Q: How does a small protein grip a surface that offers a glycine-rich loop with exposed backbone, positively charged arginines and a greasy patch, all side by side? The target is a KilA-N domain-containing protein from Sedimenticola selenatireducens, and the binder is a 79-residue minibinder.
Target sequence: MAGVEITTDADGRFNLNALHKASGEGMGKRPQYWLNRQQTEELIAEIKSRDSGLYPISIQQGRSGGTFAVEQLAVAYANWISPRFYLQVIDVFLAYRKGELQPITKVSAQVPT
Starting design: MSKKILEKLSKMMIELLEEQVAAGKLSEEDFNYLKELAEGAVEAGSKRAMKEAMDEMFDNYIHGLSPLAIELVDLFENN

Folding the sequences together gives this model.
């Protein structure tokens, strides 16, 4: 779990495939299984209903591809994977916000304006 | 993992890729790339290489969940 790299797309959405890989869980915990759930579909619809200009999920093909999701969905996905992984992900986010993790020189590459 | 199981996994993976091309959801170039990964894993006789091929496909190219995809994953994880 140490050394989890949080990658984002051009709009700052988090790579769920990277989260899955960091979790160490098997193929049955891939984002595709989570996204196929009715509860996940309802969560996505609720997020979009609160901000109609938001695209909470982006699915991209190719070697740079993957399933990318806004923070709320990435946290929900981590929770679905396991309570332990959820807390690990939250601890990383909280540490980052408190400045315990140093900003990297490529912040603009992760969250382009 | 036996070569017979690896060959079955590769065949199922290629069938899944063919479905995606026919549906207009995967380019022929990407199909050929992923097919080569599956065939290379069989040639190597390597479960790890097969997992890497399937990971590449599921992470980066095929994002829906079909009965064939579920069956492929089940076969891999049970062997």
């Amino acid at each position: 779990m140490a050394g989890v790299e949080i990658t984002t797309d051009a709009d700052g959405r988090f790579n769920l495939n990277a989260l899955h890989k960091a979790s160490g869980e098997g193929m049955g915990k891939r984002p595709q299984y989570w996204l196929n759930r009715q509860q996940t579909e309802e969560l996505i619809a609720e997020i979009k209903s609160r901000d109609s200009g938001l695209y909470p999920i982006s699915i991209q093909q190719g070697r740079s591809g993957g399933t990318f999701a806004v923070e709320q969905l990435a946290v929900a996905y981590a929770n679905w994977i396991s309570p332990r992984f959820y807390l690990q992900v939250i601890d990383v986010f909280l540490a980052y916000r408190k400045g315990e993790l140093q900003p990297i020189t490529k912040v603009s590459a992760q969250v382009p304006t | 993992m036996s070569k017979k199981i690896l060959e079955k996994l590769s065949k199922m993976m290629i069938e899944l890729l063919e479905e995606q091309v026919a549906a207009g959801k995967l380019s022929e170039e990407d199909f050929n790339y992923l097919k080569e990964l599956a065939e290379g894993a069989v040639e190597a006789g390597s479960k790890r290489a097969m997992k890497e091929a399937m990971d590449e496909m599921f992470d980066n190219y095929i994002h829906g969940l079909s009965p064939l995809a579920i069956e492929l994953v089940d076969l891999f994880e049970n062997n």

A: It has to satisfy each part with different chemistry. In the starting model, the binder's helix 3 and the loop after it do most of the work. D55 and D59 form salt bridges with the target's R30, N60 pairs backbone to backbone with the target's G62, and H63 reaches the strand residues I59, Q60 and G66. From helix 4, V73 and F76 cover the target's M27. All of this is modelled: the structures and the binding outcomes alike are computer estimates, and nothing has been measured.

Q: Start with K25R/F58Y. K25, in a loop, gives a backbone hydrogen bond to the target's Q61. F58, on helix 3, packs against M27 and R30 and bonds through its backbone to Q32. Is predicted binding better or worse with this design?

A: Most likely neither, so the starting design stays the best. R25 and Y58 keep every one of those contacts. Both mutations are conservative: one positive charge replaces another, and one aromatic ring replaces another.

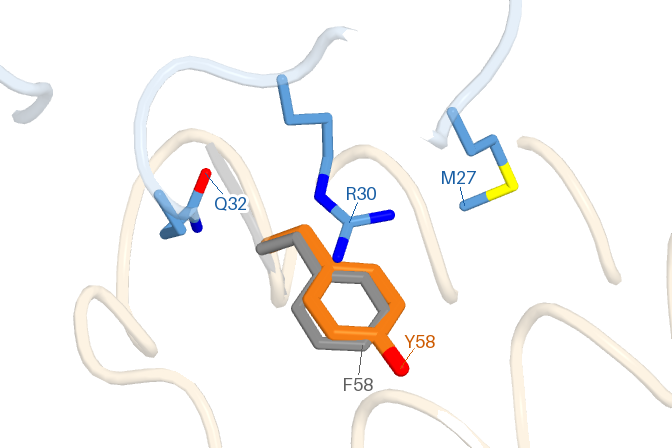
F58Y, with the old side chain in gray, the new one in orange and the target's M27, R30 and Q32 in blue. These views use one predicted model apiece and draw its polar contacts as dashes; a bond that most other predictions lack is treated as absent in the text.

Q: Next, E7K/Q20A, both on helix 1, where neither old residue has a steady contact with the target. Is the interaction likely to be reinforced?

A: No, the prediction leaves it about as it was, and the starting design is kept. K7 and A20 don't touch the target either. The model does lose the salt bridges from D55 and D59 to R30 and the H63 bond to Q60's backbone, yet the ranking barely moves. The contacts don't explain why.

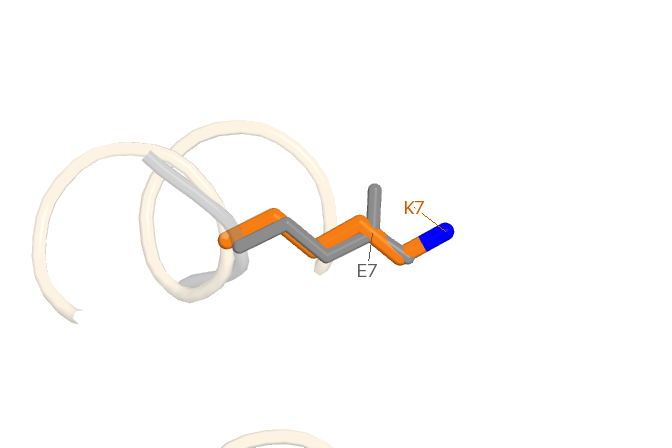
E7K on helix 1, with no target residue close enough to be drawn.

Q: Now N60L, on helix 3. N60's one listed contact is the backbone pairing with G62. Claim: this design is a better predicted binder than the best design so far. Agree or disagree?

A: Agree; it is predicted to bind better, and N60L is carried forward. L60 keeps the backbone pairing, and its side chain now packs on the target's G65. F58 loses its contact with M27. The likely gain is nonpolar contact where a polar side chain had none listed.

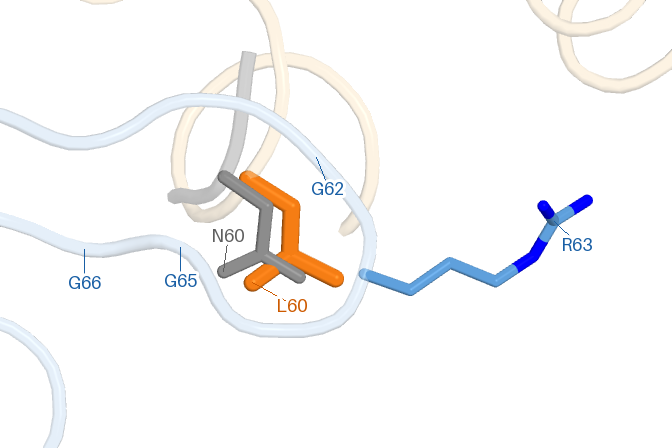
N60L beside the target's G62, R63, G65 and G66.

Q: With L60 in place, try H63T. H63 sits in the loop after helix 3, packs on I59 and G66, and bonds through its side chain to Q60's backbone. Better or worse?

A: Far worse, by prediction, so H63 stays. The model can't place T63 reliably, so its contacts are unknown. Threonine is smaller and has no ring, so it probably can't replace both the packing and the hydrogen bond.

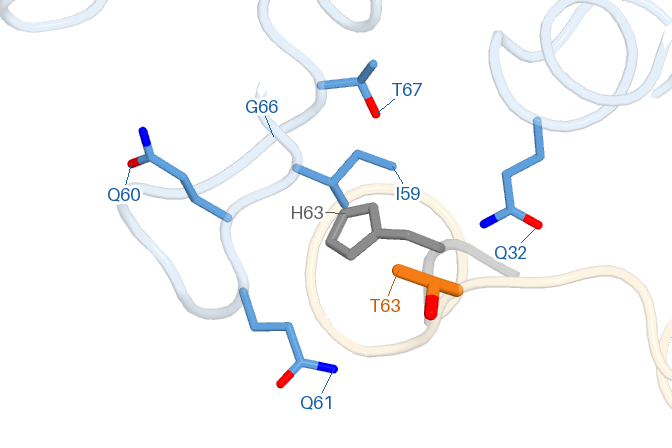
H63T near the target's Q32, I59, Q60, Q61, G66 and T67.

Q: And Y61H? Y61, on helix 3, packs on G62 and gives a backbone hydrogen bond to Q61. Is the interaction likely to be reinforced?

A: No, it is likely to be badly undermined, and Y61 is kept. H61 has no dependable position in the model. Histidine is aromatic too, but smaller and more polar, which may suit this packing less well.

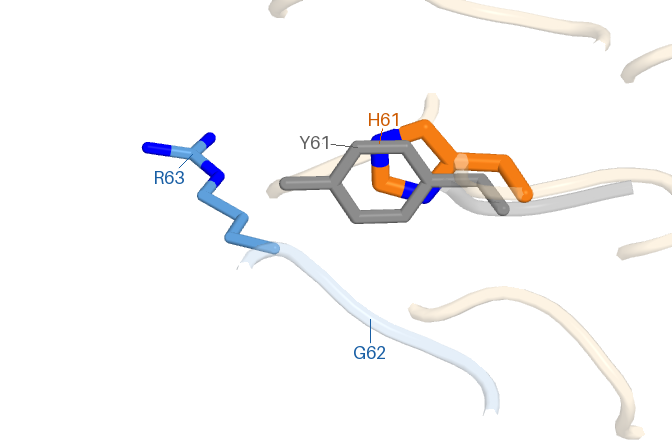
Y61H beside the target's G62 and R63.

Q: Consider K25L/L65F. K25 only grazes Q61 in this model, while L65, in the loop before helix 4, packs on Q32, Y33 and N36. Claim: it out-binds the best design so far. Agree or disagree?

A: Disagree; it is predicted to bind far worse, and both mutations are dropped. Neither new side chain is placed with confidence. F65 is bulkier than leucine and may not fit, but L25 changes at the same time, so the blame can't be assigned.

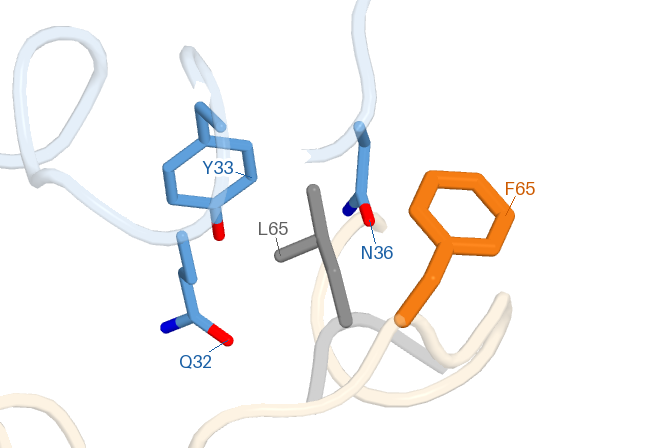
L65F near the target's Q32, Y33 and N36.

Q: Then D55S/G64S. D55, on helix 3, holds a salt bridge with R30; G64, in the following loop, only brushes Q32. Better or worse?

A: Better, most likely, and both mutations join N60L in the best design so far. That is surprising on the contacts alone: S55 gives up the salt bridge and merely skims M27, while S64 touches Q32 as lightly as G64 did. The contacts don't account for the gain, and the two mutations can't be separated.

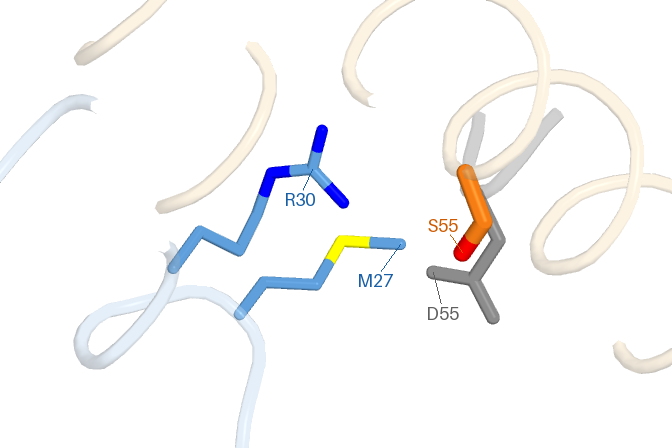
D55S with the target's M27 and R30.

Q: Back to position 60, with L60F. L60 now pairs with G62 through its backbone and packs on R63 and G65. Would phenylalanine reinforce the interaction?

A: No, it likely undermines it severely, so L60 stays. F60 keeps the backbone pairing and packs on G62 and G65, but loses R63. The wider, flatter ring may fit this spot poorly, though the contacts alone hardly explain so large a drop.

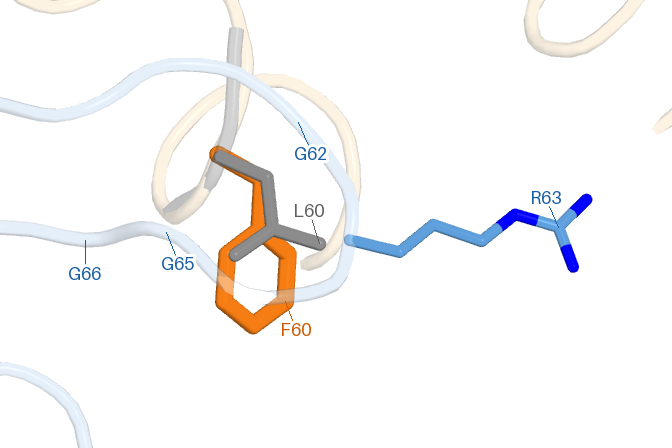
L60F beside the target's G62, R63, G65 and G66.

Q: L60H, then, replacing the same leucine and its packing on R63 and G65. Claim: it is the better predicted binder. Agree or disagree?

A: Disagree; it is expected to bind worse, and L60 stays. H60 keeps the backbone pairing and gains a side-chain hydrogen bond to G65's backbone, while Y61 picks up packing on R63. Those gains apparently don't repay the lost nonpolar packing.

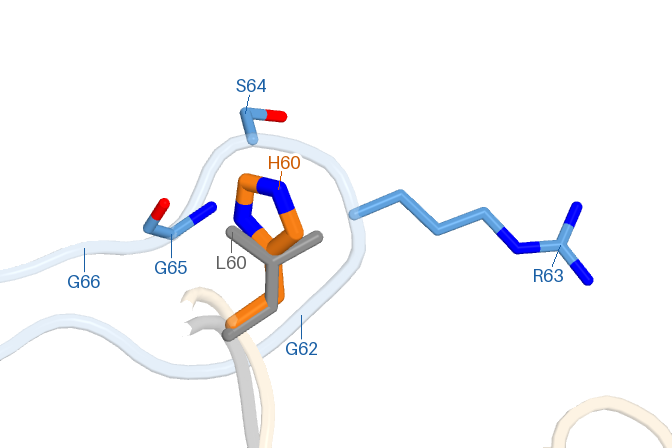
L60H near the target's G62, R63, S64, G65 and G66.

Q: What about L60E, which puts a negative charge in place of that leucine, close to R63? Better or worse?

A: Far worse, in the prediction, and L60 is kept. E60 can't be placed with confidence, so no new salt bridge can be claimed. A charged side chain is a poor substitute for nonpolar packing, which is the likely problem.

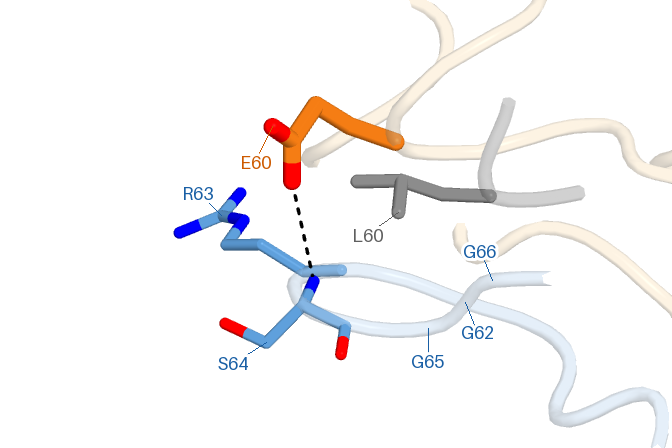
L60E near the target's G62, R63, S64, G65 and G66.

Q: Next, I62V/L65Y, both in the loop. I62 gives a backbone hydrogen bond to Q32, and L65 packs on Y33 and N36. Is the interaction likely to be reinforced?

A: No, likely undermined, so I62 and L65 remain. Y65 still packs on Y33 and N36, but V62 has no steady contact, and F58's backbone bond to Q32 is lost too. Weaker contact with Q32 fits the result, though neither mutation can be singled out.

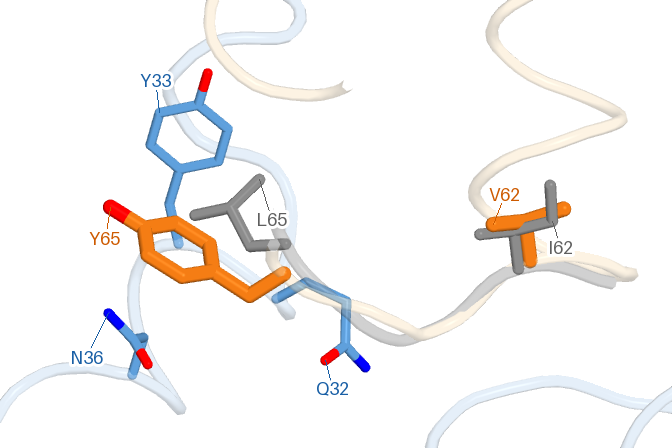
L65Y and I62V near the target's Q32, Y33 and N36.

Q: D59P changes helix 3. Here D59 packs on N17 and hydrogen-bonds to it. Claim: the variant is a better predicted binder than the best design so far. Agree or disagree?

A: Disagree; the prediction is far worse, and D59 stays. P59 has no reliable placement. Proline brings neither aspartate's charge nor its hydrogen-bonding side chain, and it tends to disrupt helices.

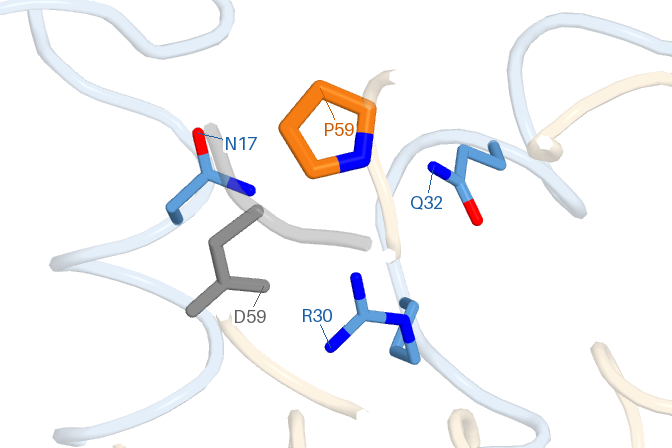
D59P laid onto the earlier design's pose, with the target's N17, R30 and Q32.

Q: L26A looks milder, since L26, in a loop, just grazes Q61. Better or worse?

A: Far worse, most likely, so L26 is kept. A26 is not confidently placed, and so slight a contact can't explain the loss. Leucine may matter more for packing within the binder itself, but that is only a guess.

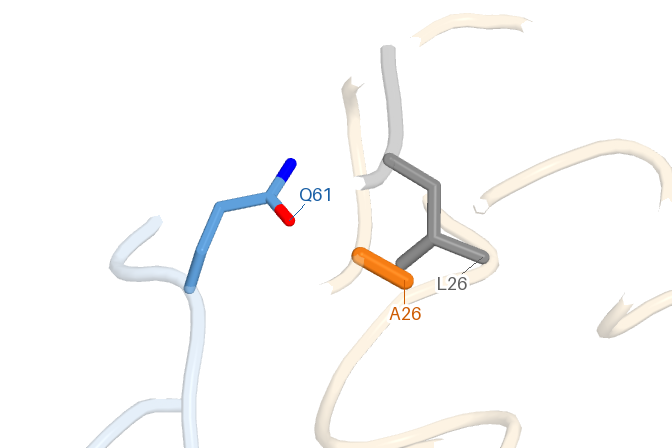
L26A beside the target's Q61.

Q: On helix 4, V73I replaces a valine that packs on M27. Is the interaction likely to be reinforced?

A: Yes, likely reinforced, and V73I is carried forward. I73 packs on both M27 and Y33, and E77 adds packing on M27, although L65 loses N36. Isoleucine is slightly larger and just as nonpolar, which probably lets it cover more of the greasy patch.

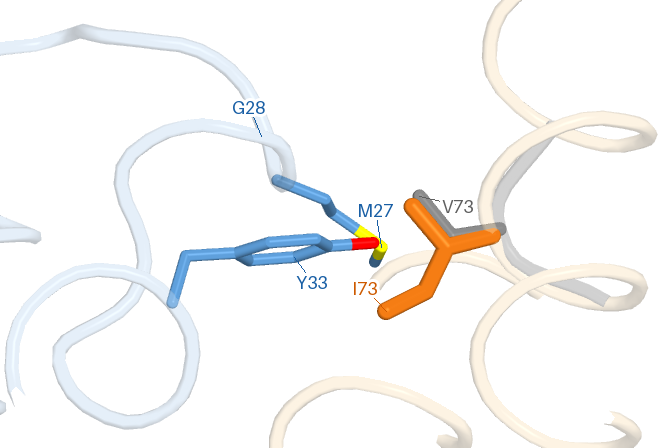
V73I near the target's M27, G28 and Y33.

Q: K25E/F58M comes next. K25 gives its backbone bond to Q61; F58 packs on R30 and bonds through its backbone to Q32. Claim: this binds better. Agree or disagree?

A: Disagree; it is predicted to bind worse, so K25 and F58 stay. E25 and M58 keep those contacts, and M58 also packs on Q32. The loss may come from the missing aromatic ring or the reversed charge at 25; the pair doesn't say which.

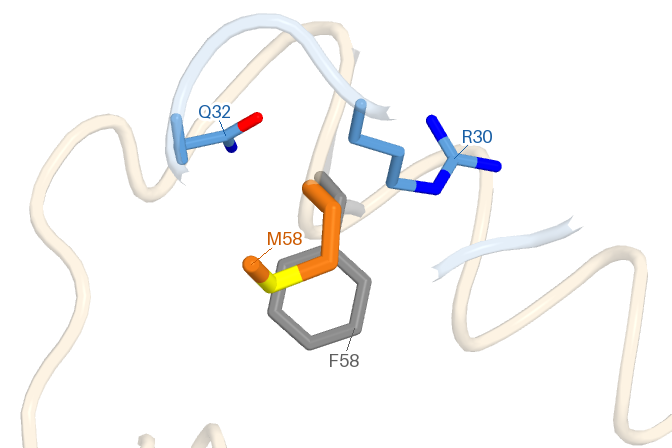
F58M beside the target's R30 and Q32.

Q: L65Q tests the loop leucine by itself. L65 packs on Q32 and Y33. Better or worse?

A: Far worse, by prediction, and L65 stays. Q65 has no settled position in the model. Glutamine is similar in size but polar, so the nonpolar character of leucine is likely what counts.

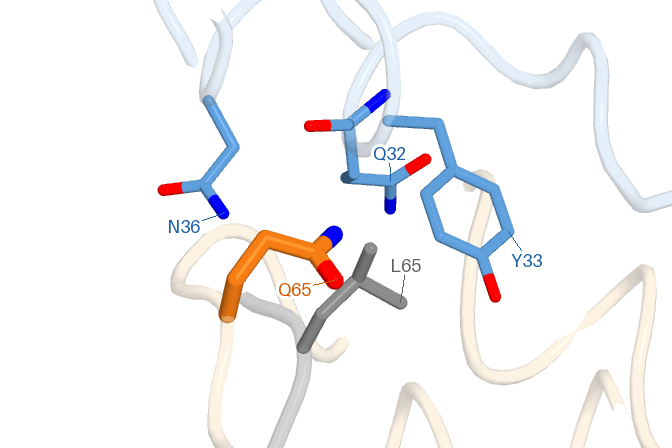
L65Q near the target's Q32, Y33 and N36.

Q: L60N/I73V puts back two original residues. L60 packs on G65 and pairs with G62; I73 packs on M27 and Y33. Is the interaction likely to be reinforced?

A: No, likely badly undermined, so L60 and I73 stay. N60 keeps only the backbone pairing, and V73 reaches only M27. E77 also loses its packing on M27. F58 regains M27, D59 bonds to N17 and L65 regains N36, but this doesn't compensate. Less nonpolar contact is the likely reason, with the two shares unresolved.

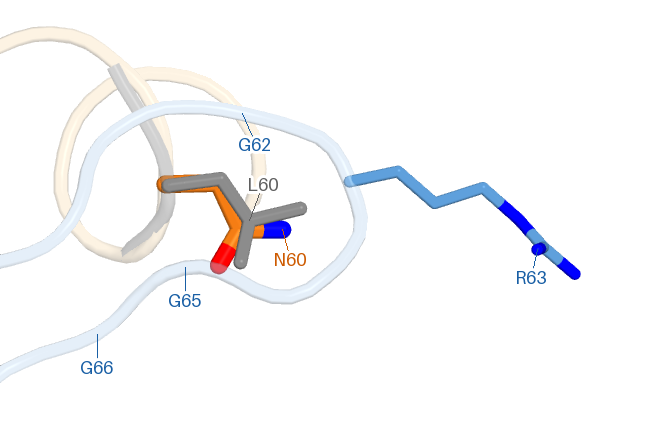
L60N beside the target's G62, R63, G65 and G66.

Q: Y61K/I62Q changes two neighbors. Y61 packs on G62 and bonds through its backbone to Q61; I62 does the same to Q32. Claim: it is the better predicted binder. Agree or disagree?

A: Disagree; it is predicted to bind far worse, and both residues are kept. Neither K61 nor Q62 is placed reliably. Lysine has no aromatic ring to pack on G62, a plausible cause, but I62Q may contribute as well.

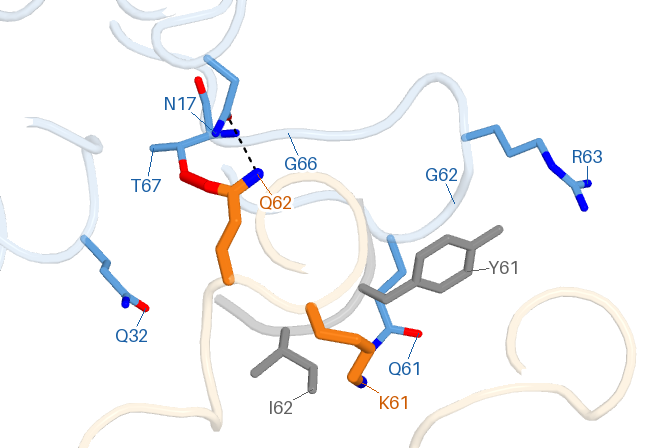
Y61K and I62Q near the target's N17, Q32, Q61, G62, R63, G66 and T67.

Q: Finally D59N, nearly the same size as the original. D59 packs on N17 and holds a salt bridge with R30. Better or worse?

A: Far worse, most likely, so D59 stays. N59 still packs on N17 and hydrogen-bonds to both N17 and R30. What it lacks is the negative charge, which probably matters opposite an arginine.

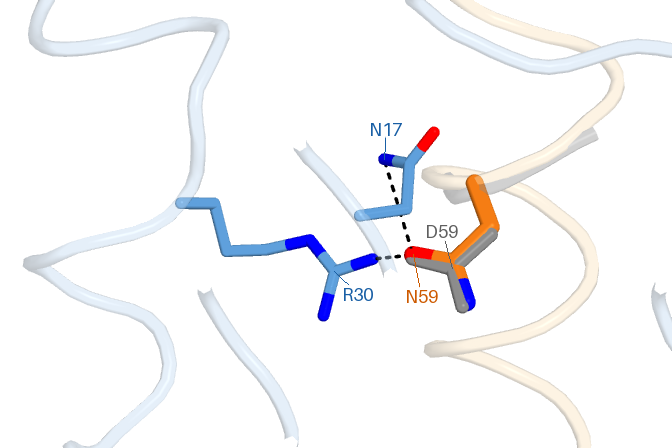
D59N beside the target's N17 and R30.

Q: So which design is the overall best?

A: The one carrying D55S, N60L, G64S and V73I, which is predicted to be far better than the start.
Final design: MSKKILEKLSKMMIELLEEQVAAGKLSEEDFNYLKELAEGAVEAGSKRAMKEAMSEMFDLYIHSLSPLAIELIDLFENN

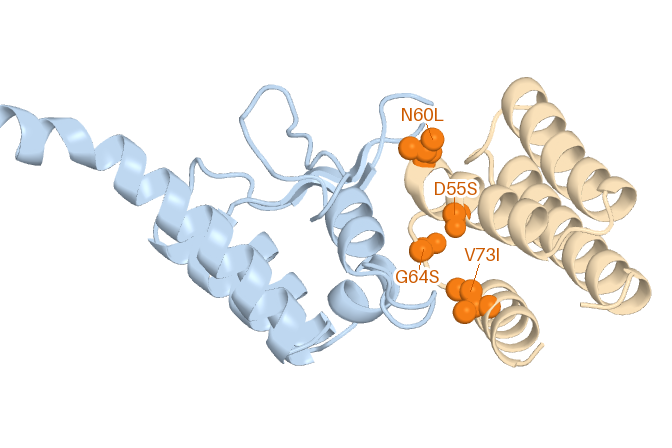
The whole final complex, with the target in pale blue, the binder in pale orange and the side chains that differ from the start as orange spheres.

Q: What does this target want from a binder?

A: The predictions favor a nonpolar, unbranched-ring-free side chain at 60: leucine ranks above asparagine, phenylalanine, histidine and glutamate beside the glycine-rich loop. At 59 they favor a negative charge facing R30 and N17, and both asparagine and proline do badly. The salt bridge from 55 seems dispensable, though D55S was only tried with G64S.

They also favor keeping H63 for the strands and Y61 for G62. At 65, leucine suits Q32 and Y33: glutamine alone fails, while phenylalanine and tyrosine fared poorly only in company. On helix 4, isoleucine at 73 covers M27 and Y33 better than valine. An aromatic at 58 looks safe, since tyrosine is tolerated, while the case against methionine is clouded by K25E. I62 is best left alone, though its changes never came singly, and so is L26, even though it hardly meets the target.

What to avoid is polar or charged groups where leucine packs, lost charge opposite R30, and the assumption that more listed contacts mean stronger predicted binding.